Substitutions in a minibinder against a mycobacterial LGFP repeat protein

An aspartate on a helix, with lysines close beside it, marks the binding site on this target, an LGFP repeat-containing protein from Mycobacterium. The binder is a 63-residue minibinder. All structures and binding outcomes here are computed predictions, not measurements.

Target sequence: MTTSASAGSSATTSASAAAPSTQITGANGTAYTVQGPILDKYNSLDEKARKDLGAPTGNQQTNPDGGIYQQFDGGVIVYKTQAYVVWGKIRDKWNQLGGSQGKLGYPTSDEVDTPDGLKKSTFEHGTITWKPGDTEATATFS

Starting binder: QRPLDMSSDFLRELLERYRRLLRALRAAGAGAGAFRALFYTYYHRVRNYDYTRDDLRAWVRRQ

The predicted pose of the binder on its target:
């Protein structure tokens, strides 16, 4: 069984006609299309982050407001105006609250470490933080 | 060791796939290298939840 996230080919697209696109084989052996701003984000990840994200588990989906996302083994890439990764306990909490269509809205950052040892992701209408070891992440609305 | 939190839909789906792949490798009589490669693939996925290698090993032993 082939389990691989092929690094997306860094081919120069010669025309401006179509957004970049490639096929990436998921862990189940199915090839999924990764394209446009989601592929750009995927290719911008460093090796550690790309390994942590893993291979797609489905094709890209479009929300009613035009935002897009794609699920991966280790997280989700979500794009409205820029693409960001949401994963781990923060993703669980965000999804519990309705995801991009919930009160927090779309992510506005990748997950970062805070100086006091938390994980933090920012969203249109708040933040989610998680202290490693806790059962659940914490949302703060703004 | 922290037990892997199967109430997370995303984590549960990931680990169910890992279980299926483990069963397939066992049925094929696969060598230790294949199991090690699969283990580290899934360790990278659960690391986003801050699980350690020992957490995942404990889970694997129960499968």
């Amino acid at each position: 069984m082939t389990t691989s996230a092929s690094a997306g080919s860094s081919a120069t697209t010669s025309a401006s006609a179509a957004a970049p696109s490639t096929q990436i084989t998921g862990a189940n052996g199915t090839a999924y299309t990764v394209q446009g701003p989601i592929l750009d984000k995927y290719n911008s990840l460093d090796e550690k982050a790309r390994k942590d994200l893993g291979a797609p588990t489905g094709n890209q989906q479009t929300n009613p407001d035009g935002g897009i996302y794609q699920q991966f083994d280790g997280g989700v890439i979500v794009y409205k105006t820029q693409a960001y990764v949401v994963w781990g306990k923060i993703r669980d909490k965000w999804n519990q609250l309705g995801g991009s269509q919930g009160k927090l809205g779309y992510p506005t950052s990748d997950e970062v470490d805070t100086p006091d040892g938390l994980k933090k992701s920012t969203f249109e209408h708040g933040t989610i933080t998680w202290k490693p070891g806790d059962t659940e992440a914490t949302a703060t609305f703004s | 060791q922290r037990p892997l939190d199967m109430s997370s839909d995303f984590l549960r789906e990931l680990l169910e796939r890992y279980r299926r792949l483990l069963r397939a490798l066992r049925a094929a009589g696969a060598g230790a290298g294949a199991f090690r490669a699969l283990f580290y693939t899934y360790y990278h996925r659960v690391r986003n939840y801050d699980y350690t290698r020992d957490d995942l090993r404990a889970w694997v032993r129960r499968q």

That aspartate is target Asp52, which meets the end of the binder's second helix and the loop after it. The binder's N-terminal loop and first helix lie against target Lys89, Arg91, Asp92 and Asn95, and both helices reach target Asp73. Each trial alters the running best, initially the starting binder.

If p.Asn48Arg is applied to the binder, predicted binding goes up sharply. The original asparagine, in the loop after the second helix, hydrogen bonds to the backbone of target Asp52 and Gly74 and rests on Trp87. Arginine gives up those bonds but stays on Trp87 and forms salt bridges with target Asp52 and Glu111. These apparently outweigh both the nearby positive charges of target Lys48 and Lys119 and the loss of binder His44's hydrogen bond to Asp52. The variant becomes the running best.

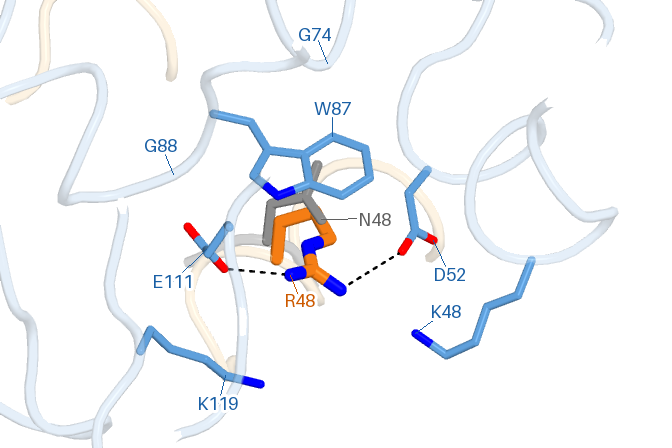
The p.Asn48Arg substitution, with the old side chain gray, the new one orange, and target residues including Asp52, Trp87 and Glu111 blue. Dashes in these pictures mark polar contacts in a single prediction; only those that persist from model to model count as bonds in the text.

For p.Arg48Glu, the predicted result is a large loss of binding relative to the running best. The variant has no reliable placement on the target. Reversing the charge would set a carboxylate against target Asp52 and Glu111, probably turning attraction into repulsion.

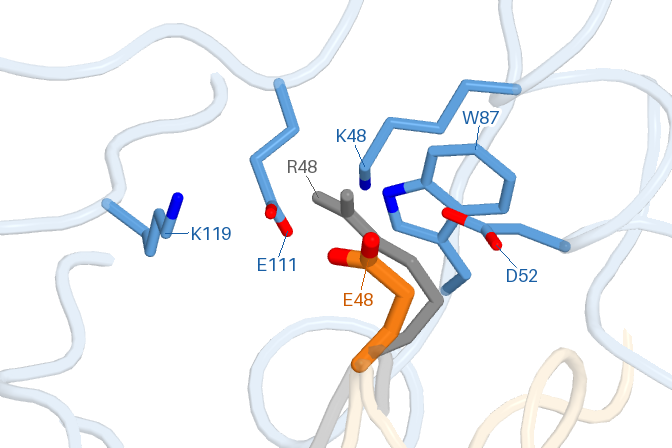
The p.Arg48Glu substitution beside target Asp52, Trp87 and Glu111.

The p.Tyr49Thr variant, modelled with the target, is seemingly a much weaker binder. Binder Tyr49 extends from the loop to lie against target Gly88 and Lys89. Threonine is likely too short to cover that surface, though the modelled complex is too uncertain to show its contacts.

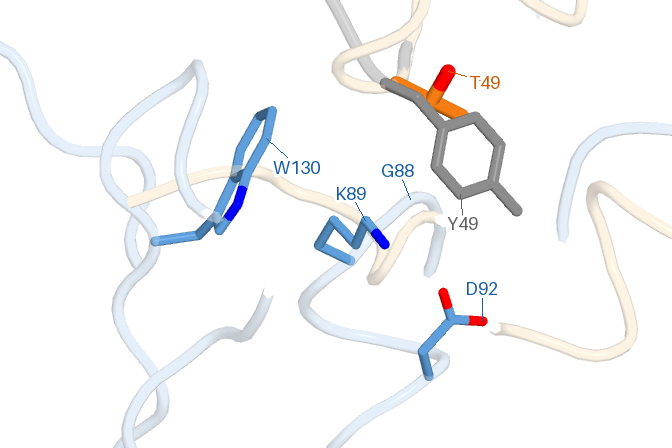
The p.Tyr49Thr substitution with target Gly88, Lys89 and Trp130.

According to the structural model, p.Ser8Tyr greatly decreases binding. Ser8, in the binder's N-terminal loop, hydrogen bonds to target Asp92, and with tyrosine no dependable complex emerges. Tyrosine also has a hydroxyl, but carries it on a bulky ring that may overshoot so close a partner.

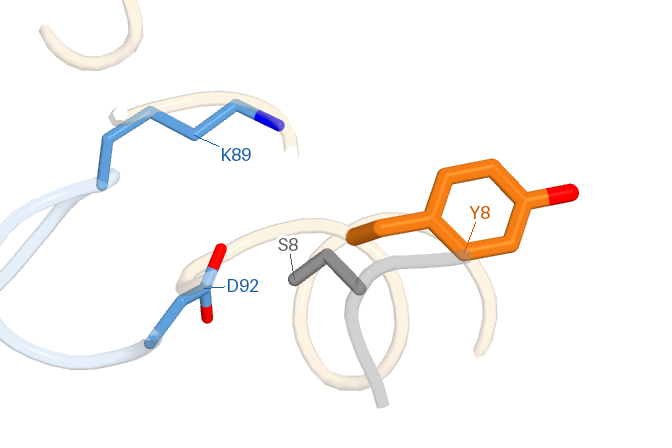
The p.Ser8Tyr substitution near target Lys89 and Asp92.

Modelling suggests that p.Phe10Trp together with p.Arg48Trp loosens binding considerably. In the running best, Phe10 on the first helix rests against target Arg91 and Asn95, while binder Arg48 pairs with target Asp52 and Glu111. Tryptophan cannot make those salt bridges and might be crowded at position 10. The variant's placement is unresolved, and the two effects cannot be separated.

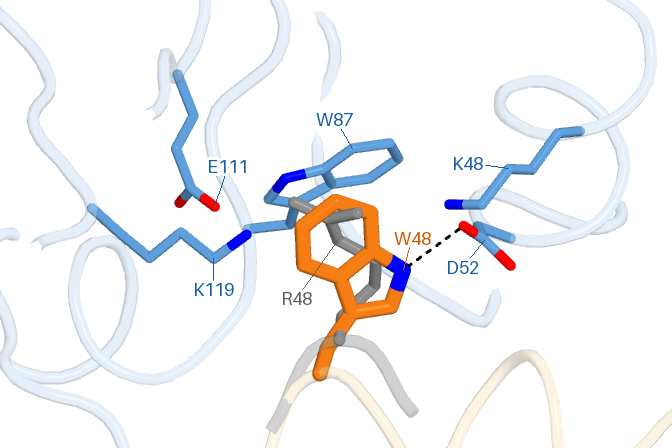
The p.Arg48Trp substitution with target Asp52, Trp87 and Glu111.

If p.Asp5Ser and p.Arg47Tyr are applied together, predicted binding drops steeply. Binder Asp5, in the N-terminal loop, forms a salt bridge with target Lys89, and binder Arg47, ending the second helix, forms one with target Asp52. Both replacements are neutral, and no clear binding arrangement remains. Lost charge pairing is a plausible cause, but this trial alone cannot apportion it.

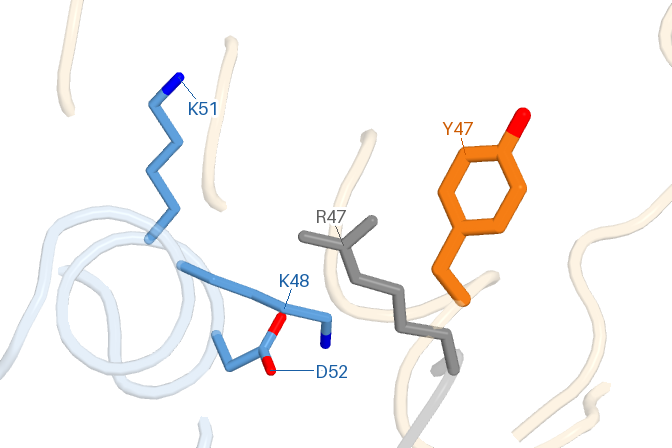
The p.Arg47Tyr substitution beside target Lys48, Lys51 and Asp52.

For p.Phe10Tyr, computed binding is roughly on a par with the running best. The ring still lies against target Arg91 and Asn95, and the residue gains a hydrogen bond to Asn95. That bond may do little more than replace one to water. The running best keeps Phe10.

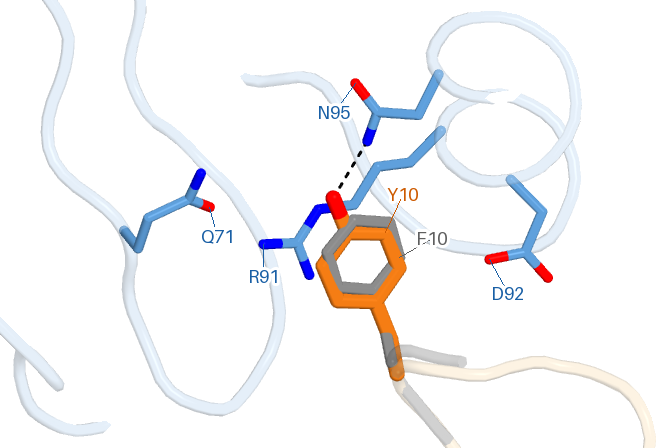
The p.Phe10Tyr substitution with target Arg91, Asp92 and Asn95.

The modelled p.Arg48Phe variant appears to be a far weaker binder. Phenylalanine could in principle lie against target Trp87, but it offers no charge to target Asp52 or Glu111, and the prediction does not settle on a complex. A hydrophobic ring seems a poor exchange for the arginine's salt bridges.

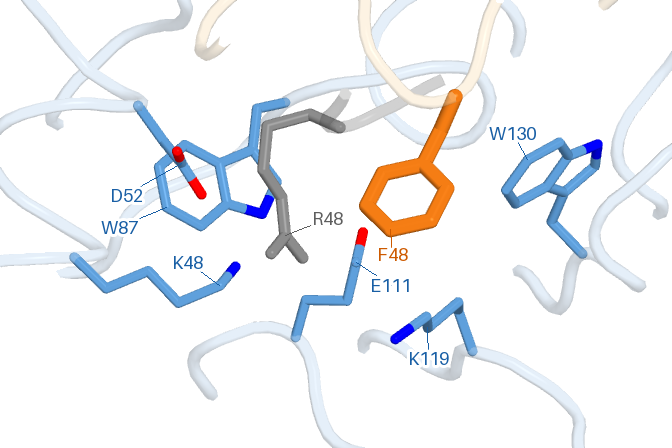
The p.Arg48Phe substitution among target Asp52, Trp87, Glu111 and Trp130.

According to the model, combining p.Arg17Ala with p.Tyr49Leu strongly decreases binding. Alanine removes the first helix's salt bridge to target Asp73, and leucine replaces the flat loop side chain that covers target Gly88 and Lys89. The new contacts cannot be read with confidence. The earlier threonine result suggests that position 49 is sensitive, but either substitution could be responsible here.

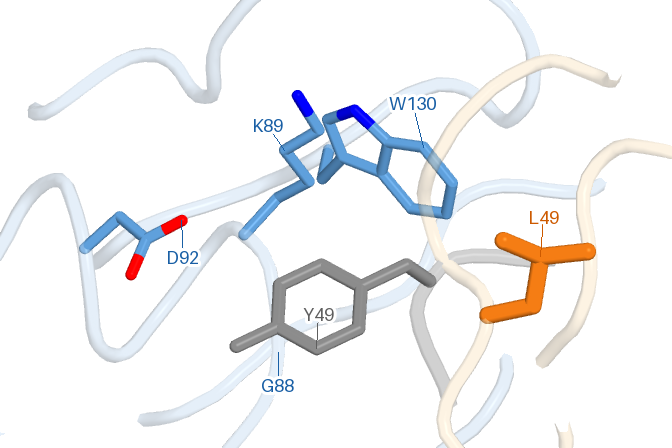
The p.Tyr49Leu substitution with target Gly88, Lys89 and Trp130.

The modelled complex suggests that p.Thr41Arg leaves binding essentially unchanged. At this position on the binder's second helix, neither threonine nor arginine keeps up a contact with the target. Extra positive charge seems to bring little without a partner, and the substitution is not kept.

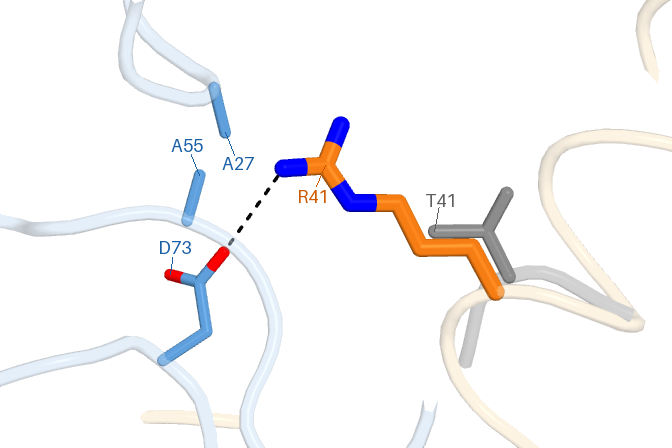
The p.Thr41Arg substitution with target Ala27, Ala55 and Asp73.

If p.Arg47Tyr is applied alone, binding is predicted to fall a long way. Binder Arg47 lies against target Lys48 and Asp52, and its salt bridge to the aspartate appears to be worth the like charge of the lysine. The tyrosine variant cannot be placed reliably. This substitution is therefore enough to account for the earlier loss alongside p.Asp5Ser, whose own effect remains unknown.

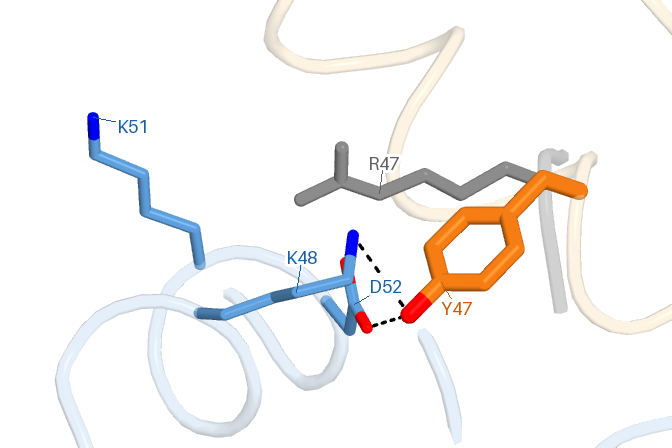
The p.Arg47Tyr substitution with target Lys48, Lys51 and Asp52.

For p.Asp9Pro, the predicted result is a gain in binding over the running best. Asp9 begins the binder's first helix and has no lasting target contact, while proline only grazes target Asp92, so contacts explain little. Proline often suits the first turn of a helix and may steady the neighbouring binder Ser8 and Phe10. Removing a negative charge near Asp92 could also help. Pro9 joins Arg48 in the running best.

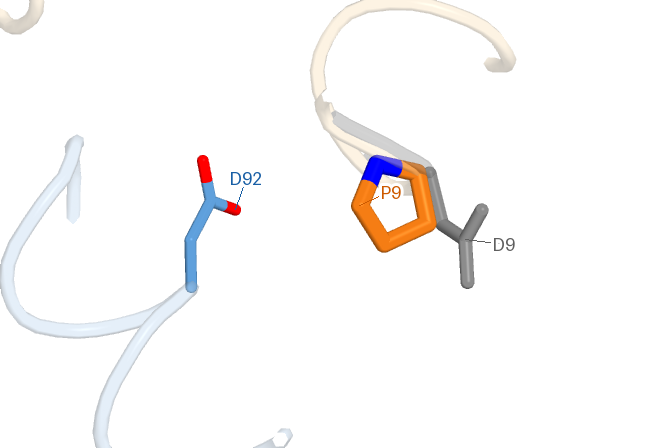
The p.Asp9Pro substitution near target Asp92.

The p.Phe10Leu variant, modelled in complex, looks a much weaker binder. Leucine keeps the contact with target Arg91 but loses the one with Asn95, and binder Leu14 comes away from target Asp73. The broader aromatic ring probably helps seat the first helix.

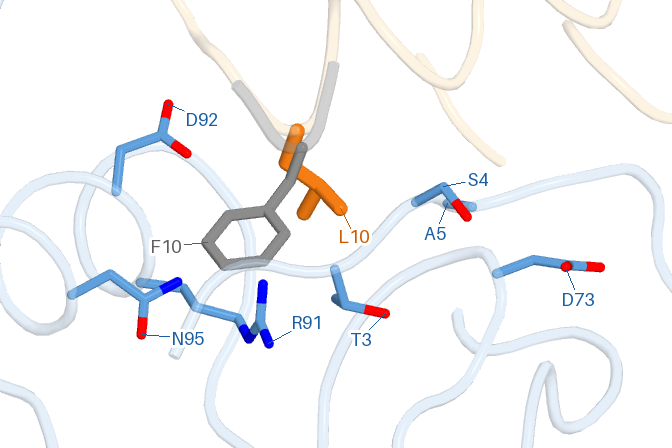
The p.Phe10Leu substitution with target Asp73, Arg91, Asp92 and Asn95.

According to the structural model, p.Leu14Ala with p.Asp50Ser increases binding. Alanine on the first helix gives up leucine's contact with target Asp73. In the loop, serine lies against target Trp130 and Pro132 as aspartate does, and adds a hydrogen bond to the backbone of target Gly133. Binder His44 also regains its hydrogen bond to target Asp52, and binder Arg48 is no longer close to target Lys48. A better-seated loop is a reasonable reading, although neither substitution is tested alone. Both are carried forward.

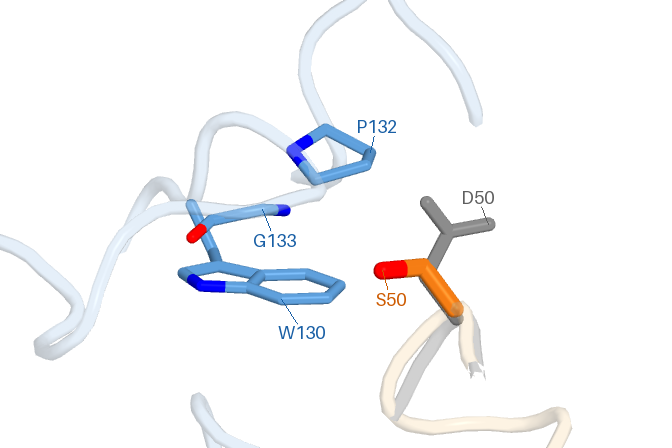
The p.Asp50Ser substitution beside target Trp130, Pro132 and Gly133.

Modelling suggests that p.Leu11Phe loosens binding severely compared with the running best. Leu11, on the binder's first helix, makes no consistent contact with the target, yet the variant yields no trustworthy complex. The interface contacts do not explain this. The larger ring may disturb the binder's own packing.

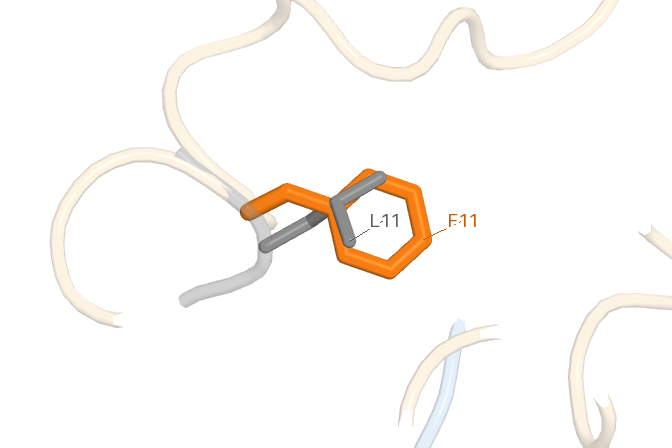
The p.Leu11Phe substitution in close-up.

If p.Phe10Arg is applied, binding is expected to go down sharply. It replaces the ring lying on target Arg91 and Asn95 with a flexible, positive side chain, and the binder's position becomes uncertain. Repulsion from Arg91 may compound the loss of aromatic packing, so Phe10 stays.

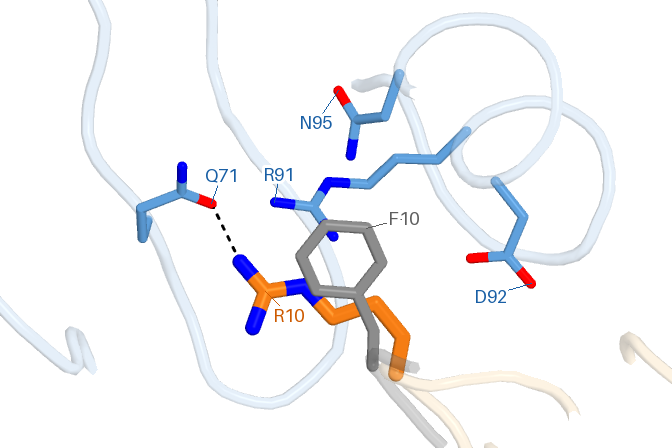
The p.Phe10Arg substitution with target Arg91, Asp92 and Asn95.

The best design overall carries p.Asp9Pro, p.Leu14Ala, p.Asn48Arg and p.Asp50Ser. It is predicted to bind far better than the starting binder, with a confidently modelled interface.

Final binder: QRPLDMSSPFLREALERYRRLLRALRAAGAGAGAFRALFYTYYHRVRRYSYTRDDLRAWVRRQ

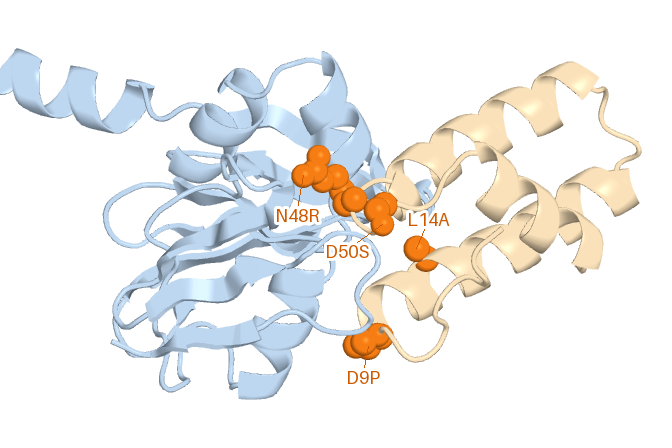
The whole final complex, with the target pale blue, the binder pale orange, and side chains that differ from the start as orange spheres.

The predictions favor a binder that meets the target's acidic residues with well-placed arginines. Binder Arg48 has the clearest support, pairing with target Asp52 and Glu111 while resting on Trp87, and binder Arg47 also engages Asp52. Binder Arg17 and Arg45 pair with target Asp73, binder Asp5 with target Lys89, and binder His44 hydrogen bonds to target Asp52, though no trial isolates their contributions.

Around these charges, the predictions favor phenylalanine or tyrosine at binder position 10, against target Arg91 and Asn95, and tyrosine at position 49, over target Gly88 and Lys89. Serine suits position 8, facing target Asp92, and proline suits position 9. Serine at position 50, by target Trp130 and Gly133, is favored in combination with alanine at 14. The changes to avoid in the binder are an acidic or aromatic residue at 48, tyrosine at 8 or 47, threonine at 49, leucine or arginine at 10, and phenylalanine at 11, even though that position has no direct part in the modelled interface.